# Nanobody substitutions against an iron-sulfur cluster assembly accessory protein

The target is an iron-sulfur cluster assembly accessory protein from a Nitrospirota bacterium.

Target sequence: MLKISEVAAEKAKEILKAEGKEGWGLRIFIHGSGCCGPSYGMDIDEKAAEGDQTVETNGLKVFCDSEAFASLTDKEMDFIKTEQGEGFVINNVGGTAPSCGSGCSGCED

Starting nanobody: DVQLQESGGGLVQAGGSLRLSCAASGSIFLFNEIGWWRQAPGKEREFVARIIMMGGAELADSVKGRFTISIDSAENTLALQMNRLKPEDTAVYYCFAIRRGEYWGQGTQVTVSS

Predicted complex (target, then binder):
Amino acid sequence: MLKISEVAAEKAKEILKAEGKEGWGLRIFIHGSGCCGPSYGMDIDEKAAEGDQTVETNGLKVFCDSEAFASLTDKEMDFIKTEQGEGFVINNVGGTAPSCGSGCSGCED
Amino acid sequence: DVQLQESGGGLVQAGGSLRLSCAASGSIFLFNEIGWWRQAPGKEREFVARIIMMGGAELADSVKGRFTISIDSAENTLALQMNRLKPEDTAVYYCFAIRRGEYWGQGTQVTVSS
């Protein structure tokens, strides 16, 4: 299951408030995929769609379809200061950065 | 709908610098991808730089080391810092973003004189 830091949850709630969508949740989804693992996207949504998994942590509702939920099982979302400014990141729990080899379980066939 | 508005273009001498900005309607963090493309007269539009919101920045080889791309969260803008400009950087620069669909700004002219 995806872990979400307190900082990331607070930032997401700030975004929802700025959009005038307090009470909505964050949708995390697979944007694309490749041998280096999936690319994730983020949006806001009012409610879960049929078949979604819903997680609530640190006061934030998060919606994922079953594919995204499974892919995010050992991941952590954080909000950090980077060279490109502030941003959301998704990392492996335990500090291991994704690599092409480790992210390509489907490519091992 | 998403609206993107570029600013900061203009005329600059070779070796000079410019900073472009792209203002977005709505939170910039909701774009999966946001960046810059450019089009010189008589050429096809070409990639310059982008930020993949949960994946980091990517720059074209021709601008690496000279251009820097960043998000100003307080201003809700995307920025492109262009240093050591060359005449071949002359183009219309377009802000480009992806959120459920593709969106383009109207473009801002950058002209680098020798």
């Amino acid at each position: 299951m995806l872990k979400i830091s307190e900082v990331a949850a607070e930032k997401a709630k700030e975004i929802l408030k700025a959009e005038g969508k307090e009470g909505w949740g964050l949708r995390i989804f697979i944007h694309g995929s490749g041998c280096c693992g999936p690319s994730y996207g983020m949006d806001i949504d009012e409610k879960a769609a049929e078949g979604d998994q819903t997680v609530e942590t640190n006061g934030l509702k998060v919606f994922c379809d079953s594919e995204a939920f499974a892919s995010l099982t050992d991941k952590e979302m954080d909000f950090i200061k980077t060279e490109q400014g502030e941003g959301f990141v998704i990392n492996n729990v335990g500090g291991t950065a994704p690599s092409c080899g480790s992210g390509c379980s489907g490519c091992e066939d | 709908d998403v609206q993107l508005q570029e600013s900061g273009g203009g005329l600059v001498q070779a070796g000079g610098s410019l900073r472009l900005s792209c203002a977005a309607s709505g939170s910039i963090f909701l774009f999966n991808e946001i960046g810059w493309w450019r089009q010189a007269p008589g050429k096809e539009r070409e990639f310059v730089a982008r930020i993949i919101m949960m994946g980091g920045a990517e720059l074209a080889d021709s601008v690496k080391g000279r251009f820097t791309i960043s998000i100003d969260s307080a201003e809700n803008t995307l920025a492109l810092q262009m240093n050591r400009l060359k005449p071949e950087d002359t183009a219309v620069y377009y802000c480009f973003a992806i959120r459920r669909g593709e969106y383009w700004g109207q473009g801002t002219q950058v002209t680098v004189s020798s």

The site on the target combines a helix (K11, I15, E19), strands (H31, S39 to I44, M77, F79, E86 to I90) and a loop at Q84 and G85. The nanobody starts with CDR1 against the helix, CDR2 on the strands, CDR3 beside target D43, and framework near the loop. Numbering is sequential along each chain, not by an antibody scheme. All structures and binding outcomes here are computed, and none is measured.

## F29Y/L30Y

The variant under evaluation is F29Y/L30Y, and it is predicted to bind far more loosely than the starting design. Binder F29 originally nestles among target K11, I15, F79, E86 and F88, while binder L30 lies against target I15, E19, D43 and I44. The double tyrosine cannot be placed reliably, so crowding or hydroxyl burial remains a guess.

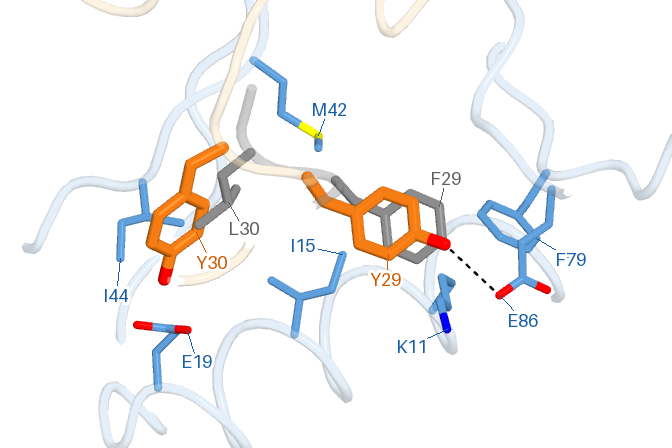
F29Y/L30Y, with old side chains in gray, new ones in orange, and target residues including K11, I15, E19 and F79 in blue. The close-ups each come from a single predicted structure, whose polar contacts are dashed; only those that persist from model to model count as bonds in the text.

## S27V/R99S

Basically, S27V/R99S pushes predicted binding sharply downward. Binder S27 touches target I15 and hydrogen-bonds through its backbone to target E19, while binder R99 forms a salt bridge with target D43. Neither replacement keeps a stable contact. The nanobody shifts, making new CDR1 contacts but pulling its F29 away from target K11, I15 and F79. Either substitution could be responsible.

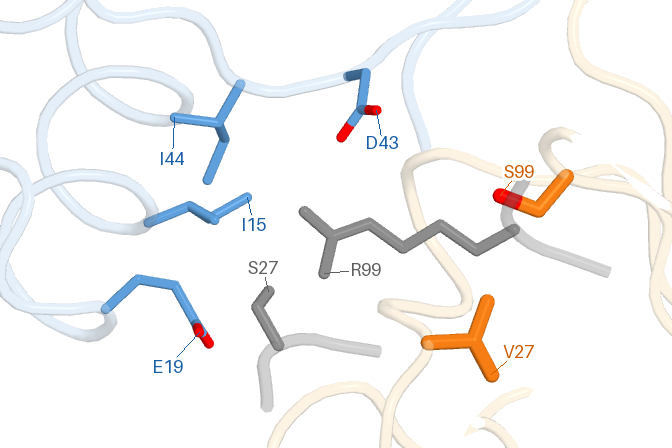
S27V/R99S with target I15, E19, D43 and I44.

## G26N/S27T

With G26N/S27T, modelled binding holds about steady. Binder N26 hydrogen-bonds to target E19, which the glycine only grazes, and binder T27 keeps the serine's contacts while adding its own bond to that glutamate. Binder E33 also gains a hydrogen bond to target H31. These bonds may only repay the cost of displacing water. The starting design remains the running best.

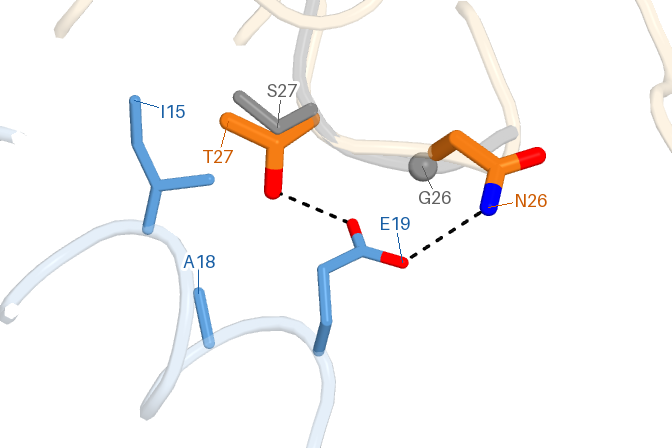
G26N/S27T beside target I15, A18 and E19.

## M53I/M54F

Here it is M53I/M54F being evaluated, and the result is a tighter predicted binder than the running best. Binder M54 lies on target Y40, G41, M42, F88 and I90, and phenylalanine keeps all of these while reaching target M77 and V89. Binder I53 settles against target M42, whereas the methionine only brushes target F88.

A broad, rigid ring plausibly fills this hydrophobic patch better than a flexible chain, although the isoleucine may contribute too. Binder L30 loses target D43 and binder N32 loses target H31, but both substitutions are carried forward.

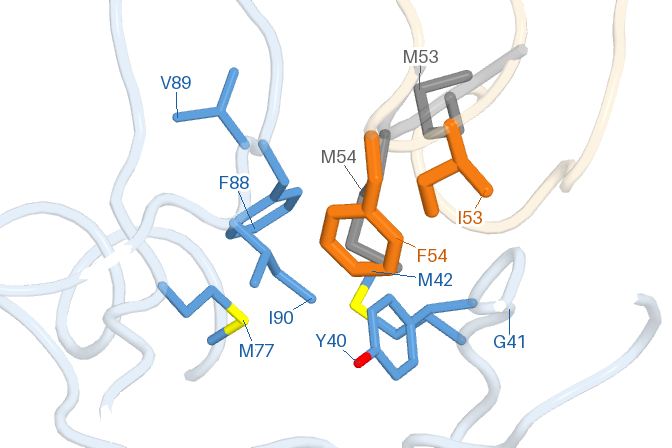
M53I/M54F among target Y40, M42, M77, F88, V89 and I90.

## L30G/I51W

In essence, L30G/I51W moves computed binding downward. Binder L30 rests on target I15, E19 and I44, whereas glycine only skims target I15 and M42. Binder W51 meets target Q84 as the isoleucine does, but binder A57 loses that contact. In CDR3, R99 gives up its salt bridge to target D43 as R100 gains one to target D45. Lost leucine packing is a likely cost, though it is not isolated.

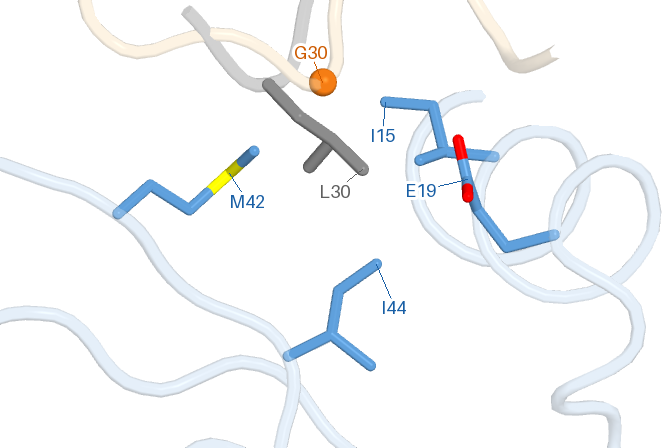
L30G with target I15, E19, M42 and I44.

## F29L/F54M

With F29L/F54M, predicted binding weakens. Binder L29 retains target I15 and F79 but no longer reaches K11, E86 or F88. Methionine at binder position 54 lets go of target M42 and M77. Both replacements are hydrophobic, which suggests that size and shape matter as well as greasiness.

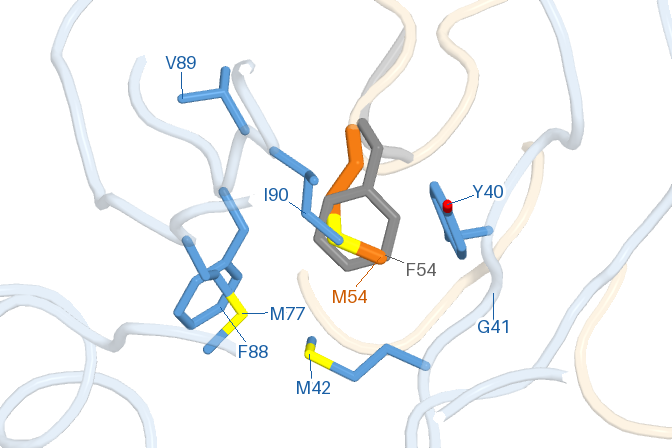
F54M against target Y40, M42, M77, F88 and I90.

## F29L/F54L

The pair evaluated is F29L/F54L, and it gives a far looser modelled binder than the running best. Binder L29 again keeps only target I15 and F79, and binder L54 misses target M42 and M77. Target Q84 also loses its contact with binder A57 and its backbone hydrogen bond with binder I71. Only position 54 differs from the previous variant, so leucine fares worse than methionine here, perhaps because a branched chain adapts less readily.

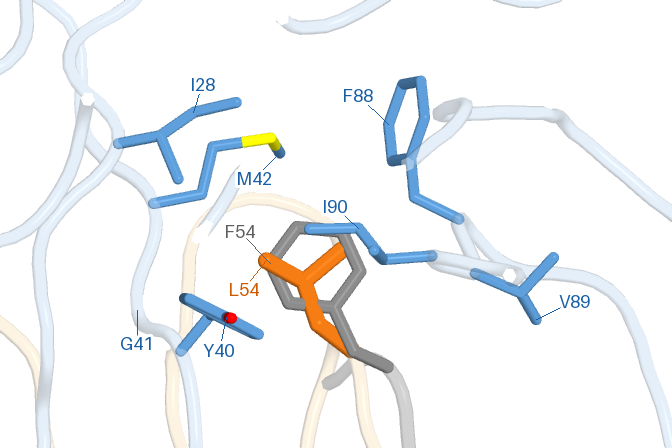
F54L near target Y40, M42, F88, V89 and I90.

## N32Q/F54M

Put simply, N32Q/F54M lowers predicted binding. Binder Q32 preserves the asparagine's hydrogen bond to the backbone of target M42 and adds packing against the target's F29 and H31. However, binder M54 loses target M77 and V89, and binder I53 comes off target M42. Since binder F29 is unchanged this time, the result strengthens the case for a ring at position 54, although the glutamine could share the blame.

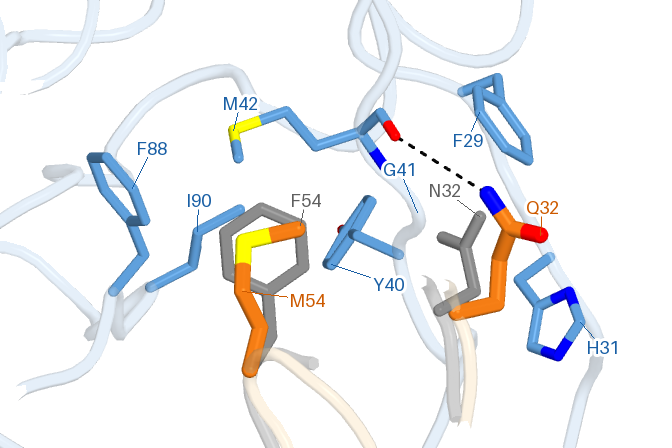
N32Q/F54M with target F29, H31, Y40, M42 and F88.

## G26D/N32Y

With G26D/N32Y, computed binding improves. Binder Y32 trades the hydrogen bond to the target M42 backbone for contact with target H31 and Y40, and binder L30 regains target D43. Binder D26 puts a negative charge near target E19, which should be unfavorable. I therefore suspect that the gain comes from tyrosine meeting other rings. Both substitutions join M53I/M54F in the running best.

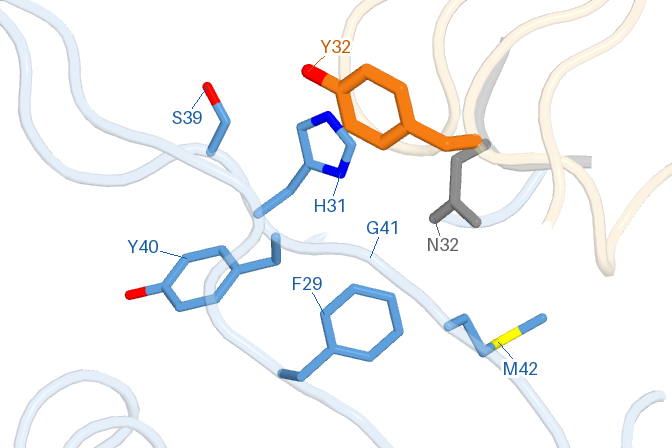
N32Y beside target H31, S39, Y40 and M42.

## F29E/R99K

It is F29E/R99K that is evaluated now, and the binder is predicted to be far looser than the running best. Binder E29 makes a salt bridge with target K11 and still touches I15 and F88, but loses target F79 and E86. Binder K99 scarcely reaches target D43, the arginine's salt-bridge partner. The new ion pair probably cannot offset both that loss and a carboxylate in largely hydrophobic surroundings.

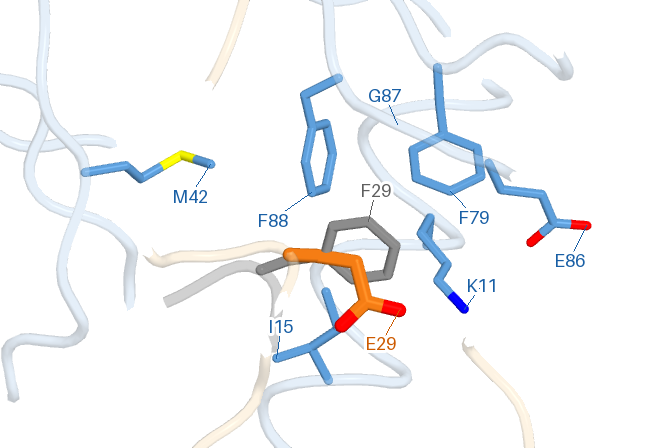
F29E among target K11, I15, F79, E86 and F88.

## F29M/I53A

Overall, F29M/I53A sends modelled binding downward. Binder M29 keeps most of the ring's neighbors, losing target K11 and adding G87. Binder I53, which leans on target F88 in this running best, becomes an alanine that only grazes target Y40. Binder S27 and S73 gain hydrogen bonds, but binder I51 and I71 disengage from target Q84. Thinner packing at either substituted position could explain the decline.

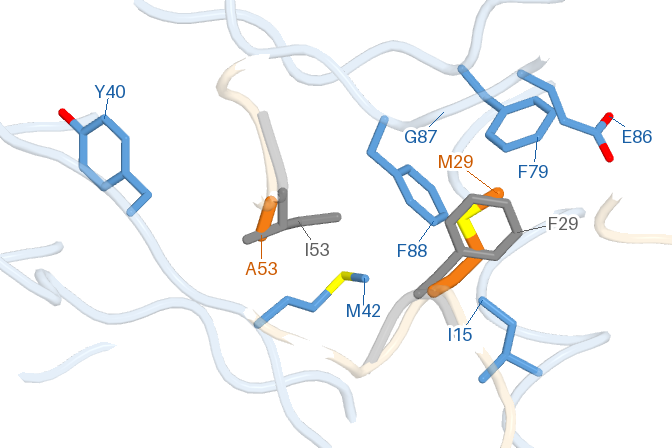
F29M/I53A with target I15, Y40, M42, F79 and F88.

## D26S/F54Y

With D26S/F54Y, binding is expected to weaken. Binder S26 removes the like charge beside target E19, which seems unlikely to hurt. Binder Y54, meanwhile, loses the phenylalanine's contacts with target G41 and M77. The likelier reading is that this patch accommodates a hydroxyl poorly, so being aromatic is not enough.

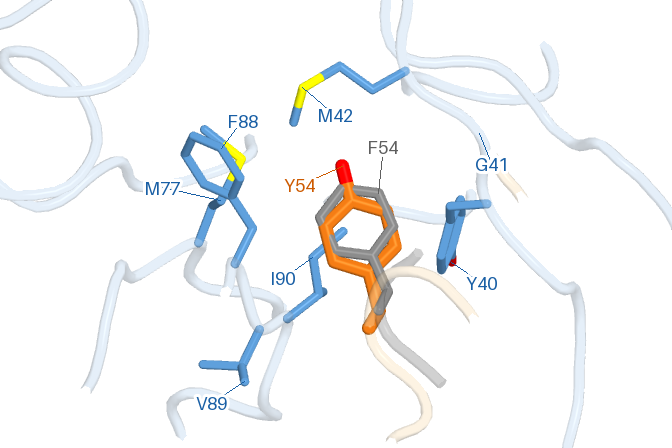
F54Y against target Y40, G41, M42, M77 and F88.

## I53W/F54V

Under evaluation is I53W/F54V, a far looser predicted binder than the running best. It puts a bulky indole where binder I53 meets target F88, and a short branched chain where binder F54 spans the hydrophobic strands. No dependable binding geometry emerges, so contacts cannot tell us whether added bulk or lost reach matters more.

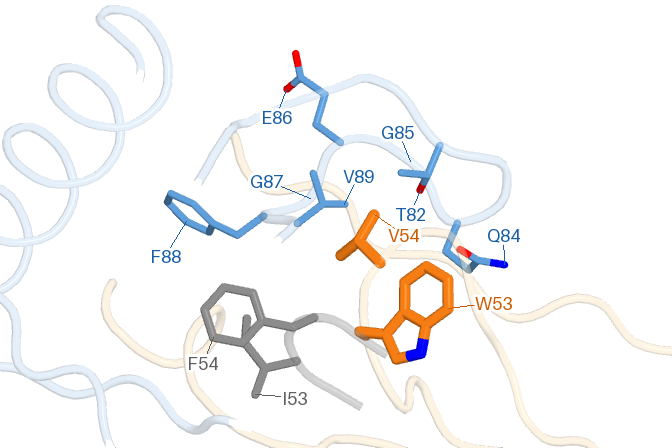
I53W/F54V laid onto the earlier design's pose, near target T82, Q84, E86, F88 and V89.

## D26G/F31L

Basically, D26G/F31L pushes predicted binding upward. Restoring glycine at binder position 26 removes the acid near target E19 and leaves only a glancing contact. Neither phenylalanine nor leucine at binder position 31 engages the target consistently. Relief of repulsion is the simplest inference, although L31 could act indirectly on the loop's shape. This variant becomes the running best.

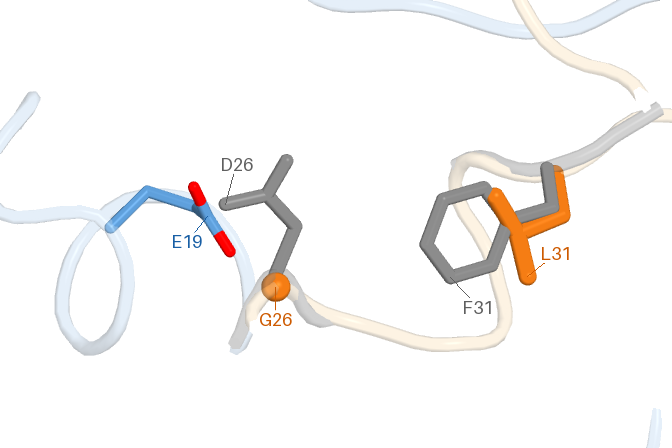
D26G/F31L with target E19.

## L30N/F54I

With L30N/F54I, modelled binding weakens greatly. Binder N30 hydrogen-bonds to the backbone of target I44 but gives up the leucine's packing. Binder I54 picks up target I28 while losing target G41, M77 and F88. Binder S27 also loses its bond to target E19, and binder F29 leaves target K11 and F79, so both hydrophobic regions of the interface appear to suffer.

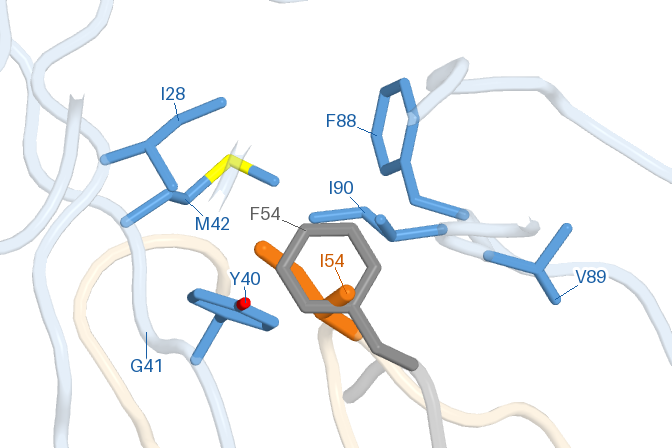
F54I among target I28, Y40, G41, M42, F88 and I90.

## F29Y/I98Y

The variant evaluated is F29Y/I98Y, and it is computed to bind far more loosely than the running best. Binder Y29 keeps most of the phenylalanine's contacts and hydrogen-bonds to the backbone of target E86. Binder Y98 presses on target H31, which the isoleucine hardly reaches, while binder Y32 loses target S39 and Y40. Burying the hydroxyl at position 29 or displacing Y32 may be costly, but the contacts do not fully explain so large a drop.

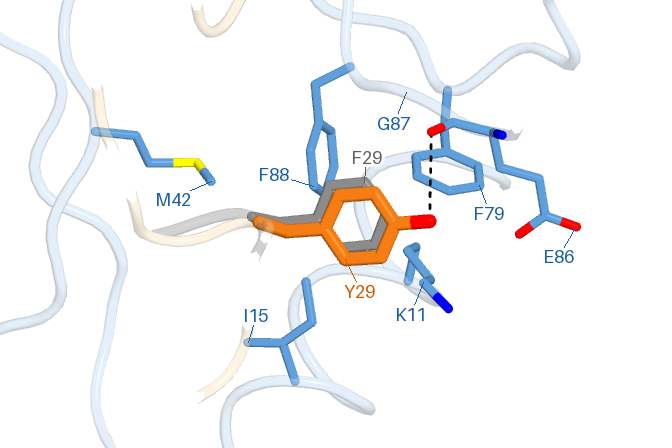
F29Y with target K11, I15, F79, E86 and F88.

## The overall best: F31L/N32Y/M53I/M54F

The best design comes from the D26G/F31L variant, with position 26 back at its original glycine. It is predicted to bind far better than the start, and its interface is modelled with confidence.

Final sequence: DVQLQESGGGLVQAGGSLRLSCAASGSIFLLYEIGWWRQAPGKEREFVARIIIFGGAELADSVKGRFTISIDSAENTLALQMNRLKPEDTAVYYCFAIRRGEYWGQGTQVTVSS

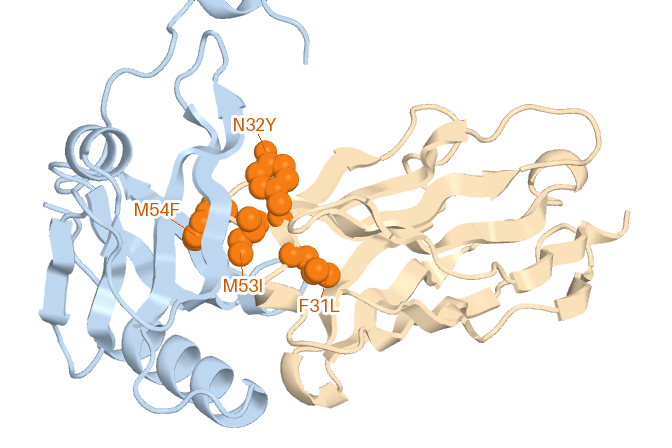
The whole final complex, with the target pale blue, the binder pale orange, and side chains that differ from the start as orange spheres.

## What this target wants from a binder

The predictions favor phenylalanine at binder positions 29 and 54. F29 fits between the target's helix and its F79 and F88, while F54 covers the strand surface around target Y40, M42, M77 and I90. Every variant replacing either ring fares worse, although each carries a second substitution.

Around these rings, the favored binder has leucine at 30 against target I15 and I44, isoleucine at 53 near target M42, and tyrosine at 32 on target H31, S39 and Y40. Its R99 and R100 form salt bridges with target D43. It also keeps hydrogen bonds from its S27 backbone to target E19, its I71 backbone to target Q84, and its S73 to target K11.

The predictions argue against shrinking the hydrophobic side chains or making them polar, against giving up the arginine at 99 and, more tentatively, against an acid beside target E19. Extra hydrogen bonds alone bring no clear predicted gain, so close nonpolar packing is the first thing to preserve.